Mutating a nanobody against a VapC45 PIN-like domain protein

Target, the VapC45 PIN-like domain-containing protein from Alphaproteobacteria: MRVRADEHIAPAIVQAIGEIAASDGFELTSVLVEGFGGSTDVHWITAFAKDGGHAILTADTDFLKQPPQVQAVERTGLKVIHLPSGWANASRAIQAGHLMIWWRRIEEQLSAMKPRECFTTPFSVNDAAPLRKVAIDFQAMGKKAKKANRVGRSASR

Starting nanobody, numbered sequentially along the chain: EVQLVESGGGLVQAGGSLGLSCSASGLTFSRSYMGWYRQAPGKQREFVARILRKGTAFYADTVKGRFTISRDNAKNTVYLQMNSLKPEDTAVYYCSSLWVASQLYWGQGTLVTVSS

The two are predicted to dock like this:
């Protein structure tokens, strides 16, 4: 399973997960280490899928609110793990600890989930709760993208 | 200092086969993810294959079933066997290493030319 972390997840945290927690069947890489720093989300998502990528790990609180990103997920079939609200505002130590505690269950969820599905972890470090499915309304996002194009606005990033 | 040295590039006919190798030094090879990228003239560098520490391999969709990545930890060497080559496989092929400092390291590249 190839998983790509977006720019909101520090490369040092990605490295720590790779060294300590990632199983032999999983690769976690950073968009920044792969040379996509400054790229739009649509660009690196599309390139990653073309290169045989399987899943996105994102801490972007607006990711599922951005029509171009949601359309890219629909087109590519990538799986999405969305880190919980509040994670991006936590210290690096809390971010690293939370992701380390949850990583095994993230791998299990990635193995069980279907293309184009999204799951989120709790922010809690307690391990009793499962990951929660987050619904994606692809039709609604498609309509928002068409409306934005008609008024001359573009979704940038 | 990390050094990645590719070899095995050359001219080959479409439908033919070619084996690339990459010798690595200055890193803990057995703990590194090793890989291959390529860059065709006028195009961005693209992913070809990656092999994890214990031999799990990943491939770009364009090369699946034709290319095989392997590693020999005793020789600090990663290989790319390329079969059923096509003119669109023509590129400079780069060995890569994903190392402890969260940085991709690159070799100098080896040219592969596939003639029709």
């Amino acid at each position: 399973m190839r998983v790509r972390a977006d720019e909101h997840i520090a490369p040092a945290i990605v490295q720590a997960i790779g060294e300590i927690a990632a199983s032999d069947g999983f690769e976690l890489t950073s968009v920044l280490v792969e040379g996509f720093g400054g790229s739009t989300d649509v660009h690196w998502i599309t390139a990653f899928a073309k290169d045989g990528g399987h899943a996105i790990l994102t801490a972007d609180t607006d990711f599922l609110k951005q029509p171009p990103q949601v359309q890219a997920v629909e087109r590519t079939g990538l799986k999405v793990i969305h880190l919980p609200s509040g994670w991006a505002n936590a210290s690096r130590a809390i971010q690293a600890g939370h992701l380390m505690i949850w990583w095994r269950r993230i791998e299990e969820q990635l193995s069980a989930m279907k293309p184009r599905e999204c799951f989120t972890t709790p922010f809690s470090v307690n391990d009793a709760a499962p990951l929660r499915k987050v619904a994606i309304d692809f039709q609604a996002m498609g309509k928002k993208a068409k409306k934005a194009n008609r008024v001359g606005r573009s979704a940038s990033r | 200092e990390v050094q990645l040295v590719e070899s095995g590039g050359g001219l080959v006919q479409a439908g033919g086969s070619l084996g690339l190798s990459c010798s690595a030094s200055g890193l803990t090879f057995s703990r590194s993810y090793m890989g291959w990228y390529r860059q065709a003239p006028g195009k961005q560098r693209e992913f070809v294959a990656r092999i994890l520490r214990k031999g799990t391999a990943f491939y770009a969709d364009t090369v699946k079933g034709r290319f095989t990545i392997s590693r020999d930890n005793a020789k600090n060497t990663v290989y790319l066997q390329m079969n059923s080559l096509k003119p669109e496989d023509t590129a400079v092929y780069y060995c890569s290493s994903l190392w402890v400092a969260s940085q991709l390291y690159w070799g100098q590249g080896t040219l592969v030319t596939v003639s029709s």

All structures were computer-generated, and the effects on binding were predicted from those interfaces rather than measured.

1. By the model's reckoning, the mutant with serine 102 to threonine and leucine 104 to aspartate bound far more weakly than the starting nanobody, with no reliable pose. In CDR3, Ser102 had hydrogen-bonded to the target's Gln15 and Pro11 backbone, while Leu104 lay against target Val33 and Glu34. Aspartate may have been repelled by that glutamate.

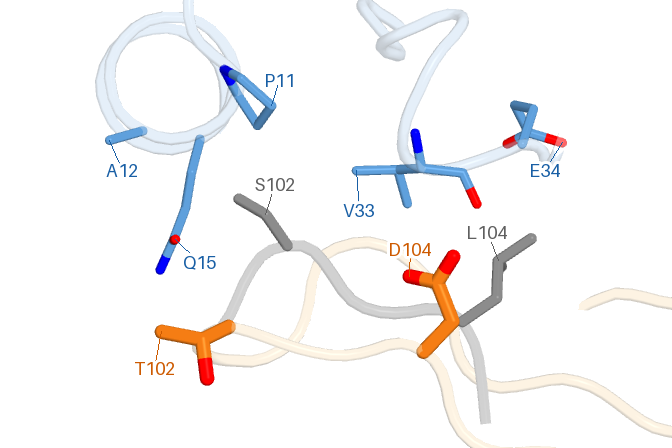
Serine 102 to threonine and leucine 104 to aspartate overlaid on the earlier pose, with old side chains gray, new ones orange, and target residues including Pro11, Gln15, Val33 and Glu34 blue. Dashes in these pictures mark polar contacts in a single prediction; a bond that most other predictions lack is treated as absent in the text.

2. Relative to the current lead, still the starting sequence, tyrosine 59 to arginine with leucine 104 to phenylalanine gave a much poorer predicted binder. No convincing complex emerged. Tyr59 in CDR2 had only grazed the target's Asp51, so a poor fit of the rigid ring at binder position 104 seemed the likelier cause.

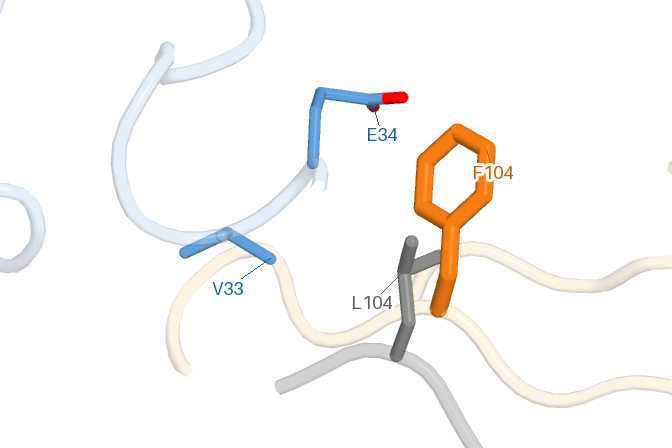
Leucine 104 to phenylalanine beside target Val33 and Glu34.

3. Two binder mutations, lysine 54 to aspartate and serine 102 to threonine, left predicted binding about unchanged and were not kept. Lys54 in CDR2 had rested on the target's Asp24. Aspartate did too, adding a backbone hydrogen bond there and contact with target Gly25. Thr102 touched the target's Gln15 but lost serine's hydrogen bonds. Gains and losses may have cancelled, and threonine's tolerance here cast suspicion on Asp104 in the first mutant.

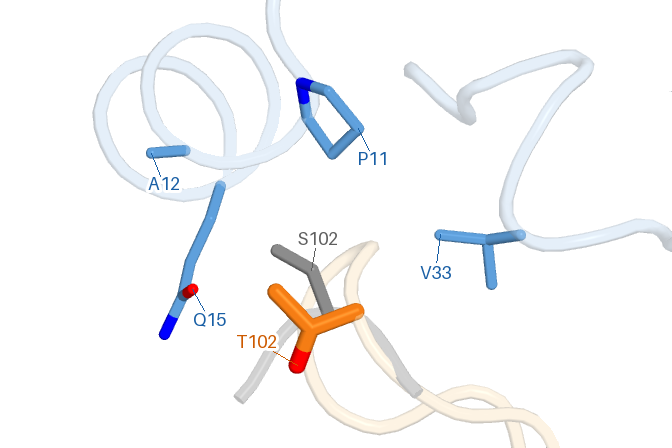
Serine 102 to threonine near target Pro11, Ala12, Gln15 and Val33.

4. Arginine 53 to serine with threonine 56 to valine was predicted to impair binding severely, and the model could not place this mutant with confidence. In CDR2, Arg53 had formed a salt bridge with the target's Glu19, and Thr56 a hydrogen bond to the target's Asp24 backbone. Serine lacks the charge and valine the hydroxyl, so either loss could have mattered.

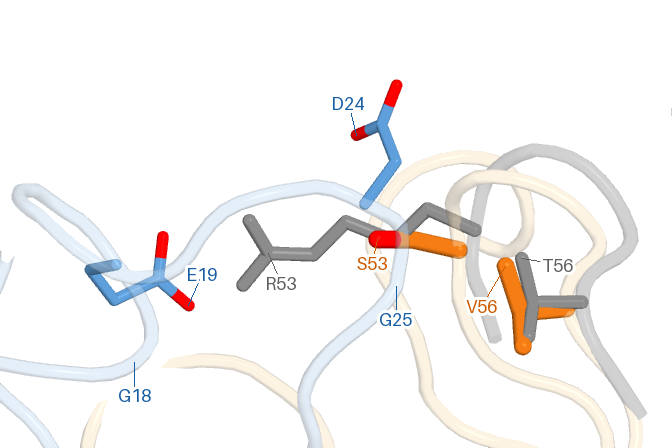
Arginine 53 to serine and threonine 56 to valine overlaid on the earlier pose, near target Glu19 and Asp24.

5. Predicted affinity after tyrosine 33 to lysine and valine 100 to alanine stood far below that of the current lead, and the pose was uncertain. Tyr33 in CDR1 had leaned on the target's Glu27, whereas Val100 in CDR3 only brushed target Gln15. Lysine offered a complementary charge, but perhaps could not replace the ring's broad surface.

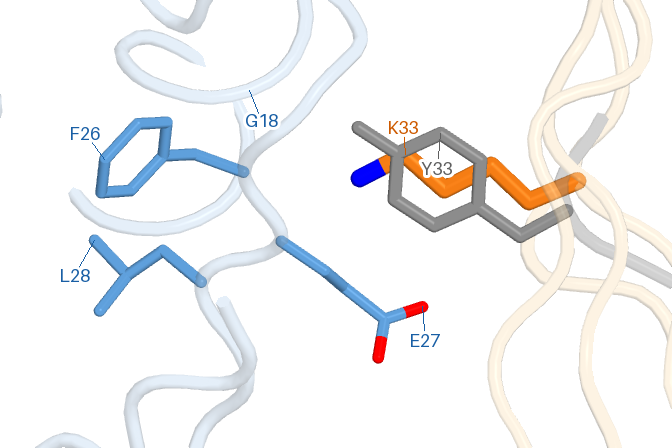
Tyrosine 33 to lysine near target Phe26, Glu27 and Leu28.

6. As modelled, the mutant carrying alanine 101 to glutamate and serine 102 to isoleucine was a much weaker binder than the current lead and found no dependable pose. Ala101 in CDR3 had lightly touched the target's Gln15. Both replacements added bulk beside that helix, and isoleucine also removed serine's hydroxyl, so crowding or lost hydrogen bonds were plausible causes.

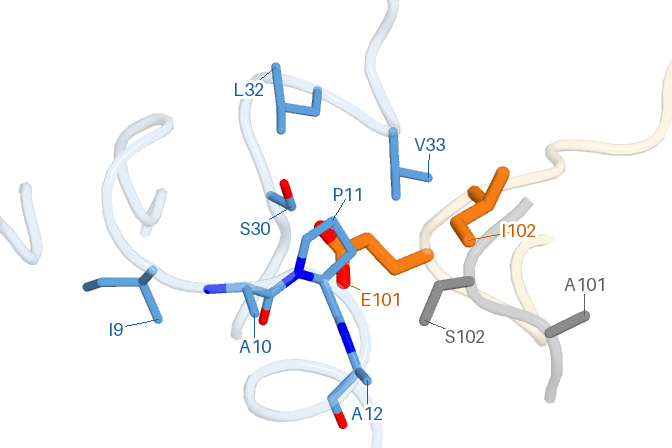
Alanine 101 to glutamate and serine 102 to isoleucine overlaid on the earlier pose, near target Pro11, Ala12, Ser30 and Val33.

7. Compared with the current lead, lysine 54 to asparagine plus threonine 56 to serine made a roughly equivalent predicted binder, which was not adopted. Like aspartate earlier, Asn54 lay on the target's Asp24 and Gly25 and made a backbone hydrogen bond to Asp24. Ser56 lost steady contact, and binder Arg31 lost its salt bridge to target Glu19. Apparently neither the positive charge at binder position 54 nor Thr56's hydrogen bond was indispensable.

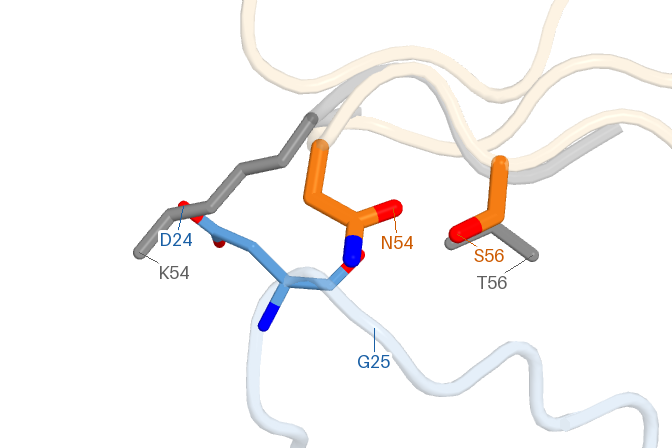
Lysine 54 to asparagine and threonine 56 to serine beside target Asp24 and Gly25, with the old binder overlaid on the new pose.

8. In the binder's CDR1 and CDR3, arginine 31 to histidine and alanine 101 to glutamine were predicted to weaken binding sharply, leaving no trustworthy pose. Histidine, shorter and mostly neutral, was a poor substitute in Arg31's salt bridge to the target's Glu19. However, the previous mutant had coped without that bridge, making glutamine's bulk near target Gln15 a reasonable suspect.

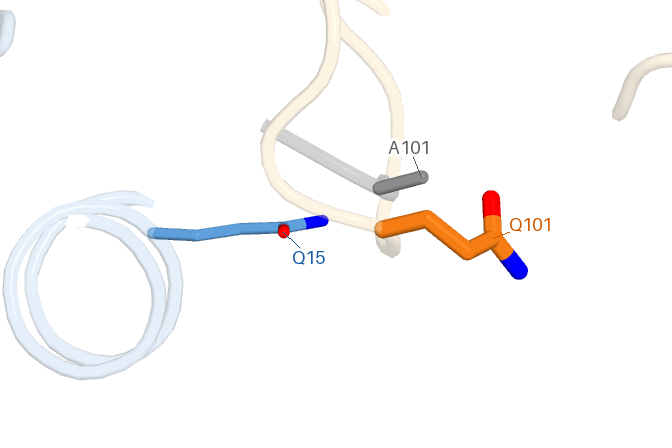
Alanine 101 to glutamine beside target Gln15.

9. Leucine 98 to valine with tryptophan 99 to arginine, both in CDR3, greatly improved predicted binding, and this mutant became the current lead. Trp99 had made no consistent contact, whereas Arg99 formed a salt bridge with the target's Glu19 and hydrogen-bonded through its backbone to target Gln15. Val98, like leucine, only skimmed the target around Thr29 and Val33.

Elsewhere, binder Tyr33 gained contact with target Thr29 and a hydrogen bond to the Leu28 backbone, while binder Arg50 lost its salt bridge to target Glu34. Another positive charge at Glu19 seemed the best explanation for the gain, though neither mutation was tested alone.

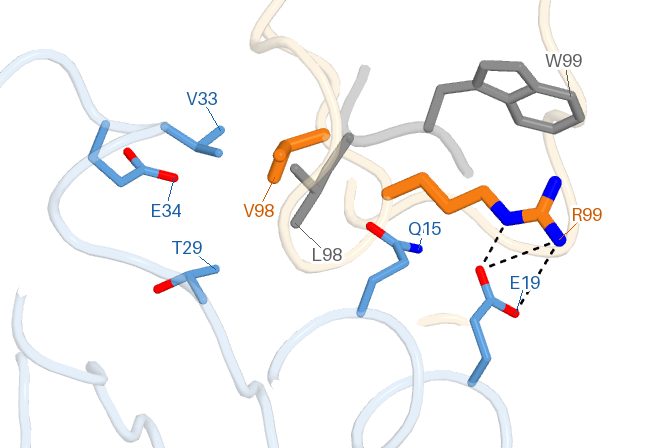
Leucine 98 to valine and tryptophan 99 to arginine near target Gln15, Glu19, Thr29 and Val33.

10. With arginine 50 to tyrosine and alanine 101 to tyrosine, computed affinity fell far below the new lead's, and no clear pose remained. Arg50 in CDR2 had formed a salt bridge with the target's Glu27, despite sitting near the like-charged target Arg2. Ala101 now nestled against the target's Pro11, Val14 and Gln15. One tyrosine removed a charge pair, and the other probably lacked room.

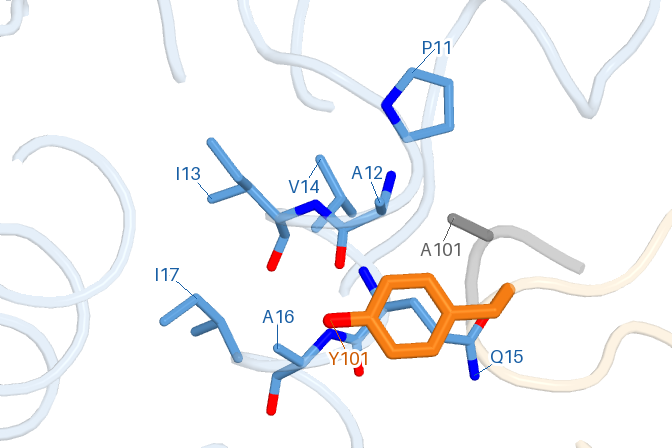
Alanine 101 to tyrosine overlaid on the earlier pose, near target Pro11, Val14 and Gln15.

11. The model judged the mutant with leucine 52 to glutamate and leucine 104 to phenylalanine a far weaker binder than the current lead and could not dock it reliably. Leu52 in CDR2 had covered the target's Gly25, Phe26 and Glu27, so glutamate would have put a negative charge into an already acidic region. Leu104 had been only lightly engaged, but phenylalanine there had also accompanied an earlier drop.

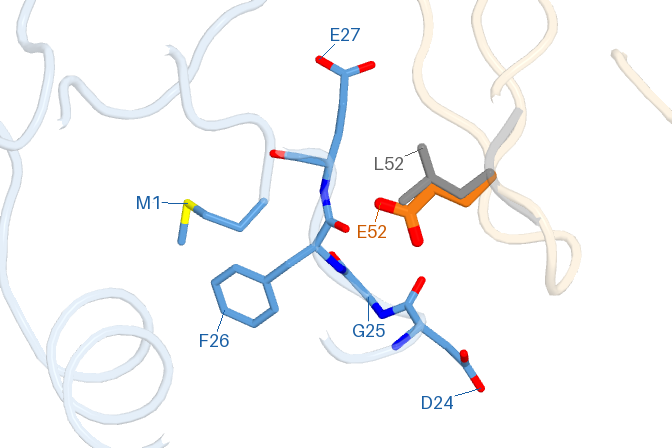
Leucine 52 to glutamate overlaid on the earlier pose, near target Asp24, Gly25, Phe26 and Glu27.

12. Against the current lead, arginine 50 to histidine with leucine 52 to glutamine made a much poorer predicted binder, without a credible pose. Both original residues had touched the target's Glu27. Histidine was unlikely to preserve the salt bridge, and glutamine put a polar group where leucine had supplied hydrophobic packing.

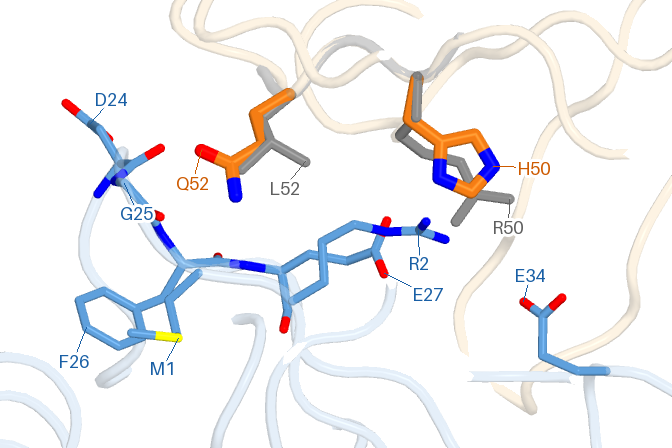
Arginine 50 to histidine and leucine 52 to glutamine overlaid on the earlier pose, near target Arg2, Phe26 and Glu27.

13. In the binder's CDR2 and CDR3, lysine 54 to arginine and glutamine 103 to glutamate weakened predicted binding. Arg54 kept lysine's contact with the target's Asp24 and added a salt bridge, while Glu103, like glutamine, merely brushed target Val33. These contacts did not explain the decline, though the acid at binder position 103 may have been unwelcome near target Glu34.

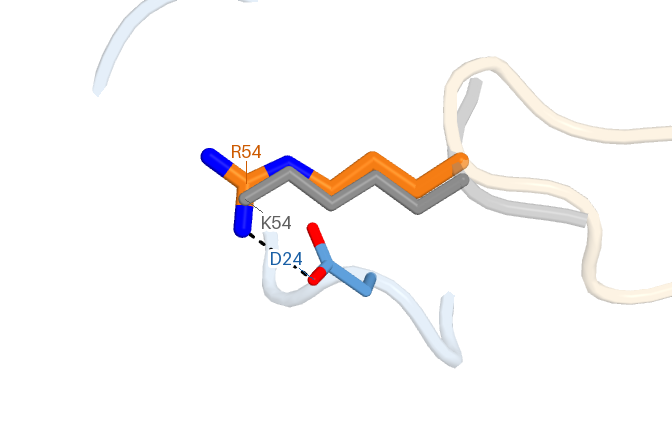
Lysine 54 to arginine beside target Asp24.

14. Arginine 50 to phenylalanine with alanine 101 to valine was expected to harm binding badly, and no firm pose was found. Phenylalanine could not pair with the target's Glu27, and even valine may have been too large against target Pro11, Val14 and Gln15. As in mutant 10, the two effects could not be separated.

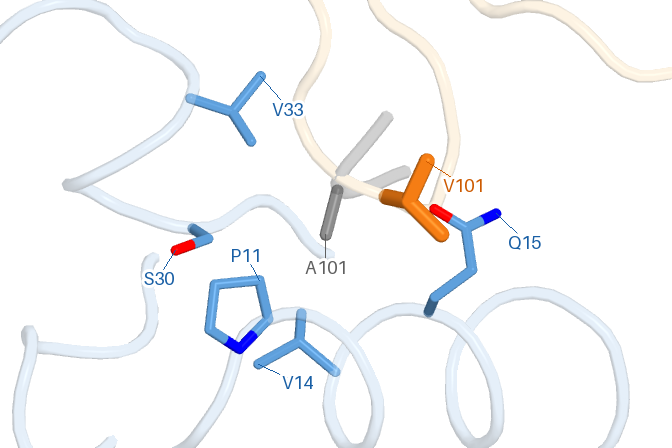
Alanine 101 to valine overlaid on the earlier pose, near target Pro11, Val14 and Gln15.

15. Expected affinity after tyrosine 33 to tryptophan and threonine 56 to histidine stood far below the current lead's, with the pose unresolved. Tyr33 had rested on the target's Glu27 and Thr29 and hydrogen-bonded to its Leu28 backbone. Thr56 had bonded to the target's Asp24 backbone and touched Gly25. Both larger replacements may have disrupted a close fit.

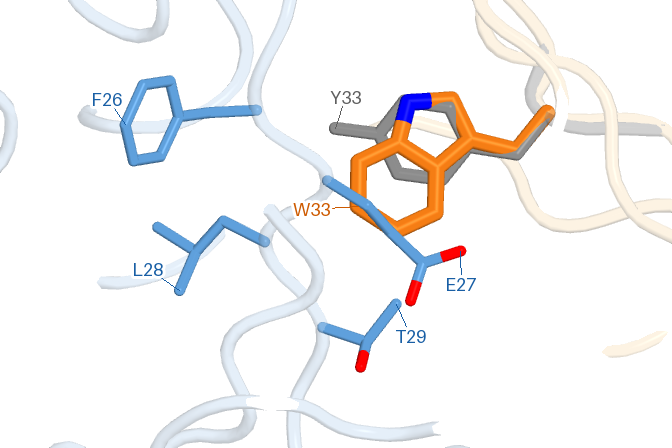
Tyrosine 33 to tryptophan overlaid on the earlier pose, near target Glu27, Leu28 and Thr29.

16. By the model's estimate, the mutant with valine 100 to proline and serine 102 to threonine bound more strongly than the current lead, which it replaced. Val100 had contacted the target's Val14, Gln15 and Gly18. Proline traded Gln15 for Glu19 and added a backbone hydrogen bond with target Ser30. Thr102 gave up serine's backbone bond to Gln15 and only grazed target Val33.

Binder Val98 now packed against target Val33, and binder Leu104 made a backbone hydrogen bond to it, although Tyr33 and Arg99 lost their hydrogen bonds to target Leu28 and Gln15, respectively. Proline may have stiffened CDR3 in a useful shape, but its contribution was not isolated.

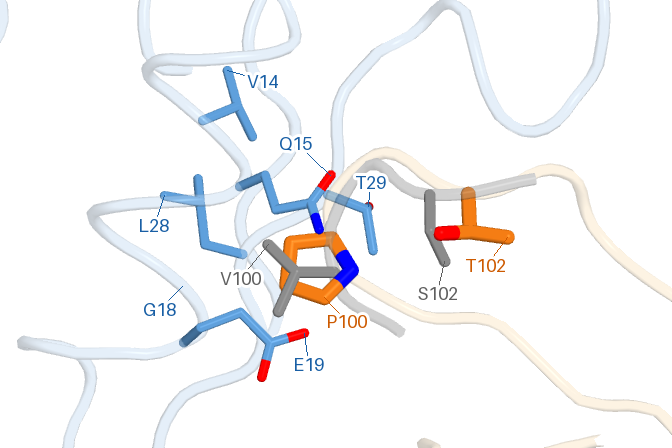
Valine 100 to proline and serine 102 to threonine near target Val14, Gln15, Gly18 and Glu19.

17. Relative to that lead, arginine 50 to proline with threonine 102 to arginine produced a far poorer predicted binder that could not be positioned reliably. Proline removed the salt bridge to the target's Glu27 and may have distorted the binder's strand. Thr102 had made little contact, but arginine might have crowded the nearby target helix.

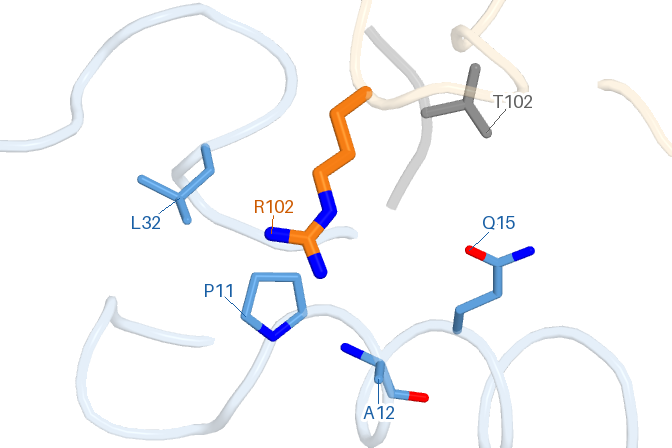
Threonine 102 to arginine overlaid on the earlier pose, near target Pro11, Ala12, Gln15 and Leu32.

18. In the binder's CDR1 and CDR2, tyrosine 33 to phenylalanine and arginine 53 to methionine were computed to weaken binding greatly, with no settled pose. Phenylalanine retained the ring that had lain on the target's Glu27 and Thr29. Methionine could reproduce neither Arg53's salt bridge to target Glu19 nor its hydrogen bond to the Gly18 backbone. That seemed the larger loss, although tyrosine's hydroxyl may also have counted.

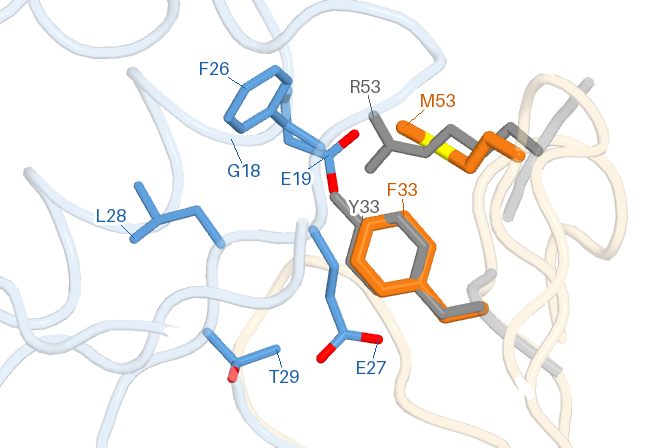
Tyrosine 33 to phenylalanine and arginine 53 to methionine overlaid on the earlier pose, near target Gly18, Glu19, Glu27 and Thr29.

Mutant 16 was the best overall, with a confidently modelled interface and far stronger predicted binding than the starting nanobody. It carried leucine 98 to valine, tryptophan 99 to arginine, valine 100 to proline and serine 102 to threonine.

Final sequence: EVQLVESGGGLVQAGGSLGLSCSASGLTFSRSYMGWYRQAPGKQREFVARILRKGTAFYADTVKGRFTISRDNAKNTVYLQMNSLKPEDTAVYYCSSVRPATQLYWGQGTLVTVSS

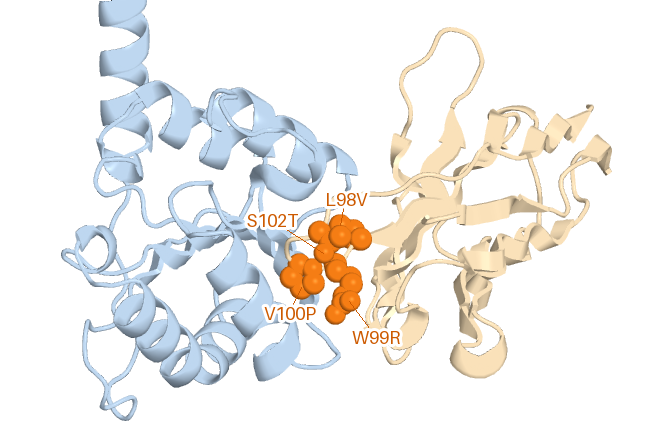
The final complex, with the target pale blue, the binder pale orange, and side chains that differ from the start as orange spheres.

For this target, the predictions favored positive charge at two glutamates: binder Arg31, Arg53 and Arg99 around target Glu19, and binder Arg50 at target Glu27. They also favored Tyr33's ring and a hydrophobic Leu52 along the target's Gly25 to Thr29 stretch, with binder Phe47 and Phe58 covering the patch around target Arg2, Asp51 and His54. In CDR3, the preferred side chains were compact: Pro100 and Ala101 against the target's Pro11 to Glu19 helix, serine or threonine at 102, and Val98 and Leu104 beside target Val33 and Glu34. Binder position 54 tolerated aspartate or asparagine, and position 56 suited threonine or serine.

The predictions argued against removing the binder's arginines at 50 or 53, replacing Tyr33, making position 52 polar, enlarging 101, putting isoleucine or arginine at 102, or putting aspartate or phenylalanine at 104. Because every mutant carried two mutations, these preferences remained inferences, strongest where a position gave the same result with different partners.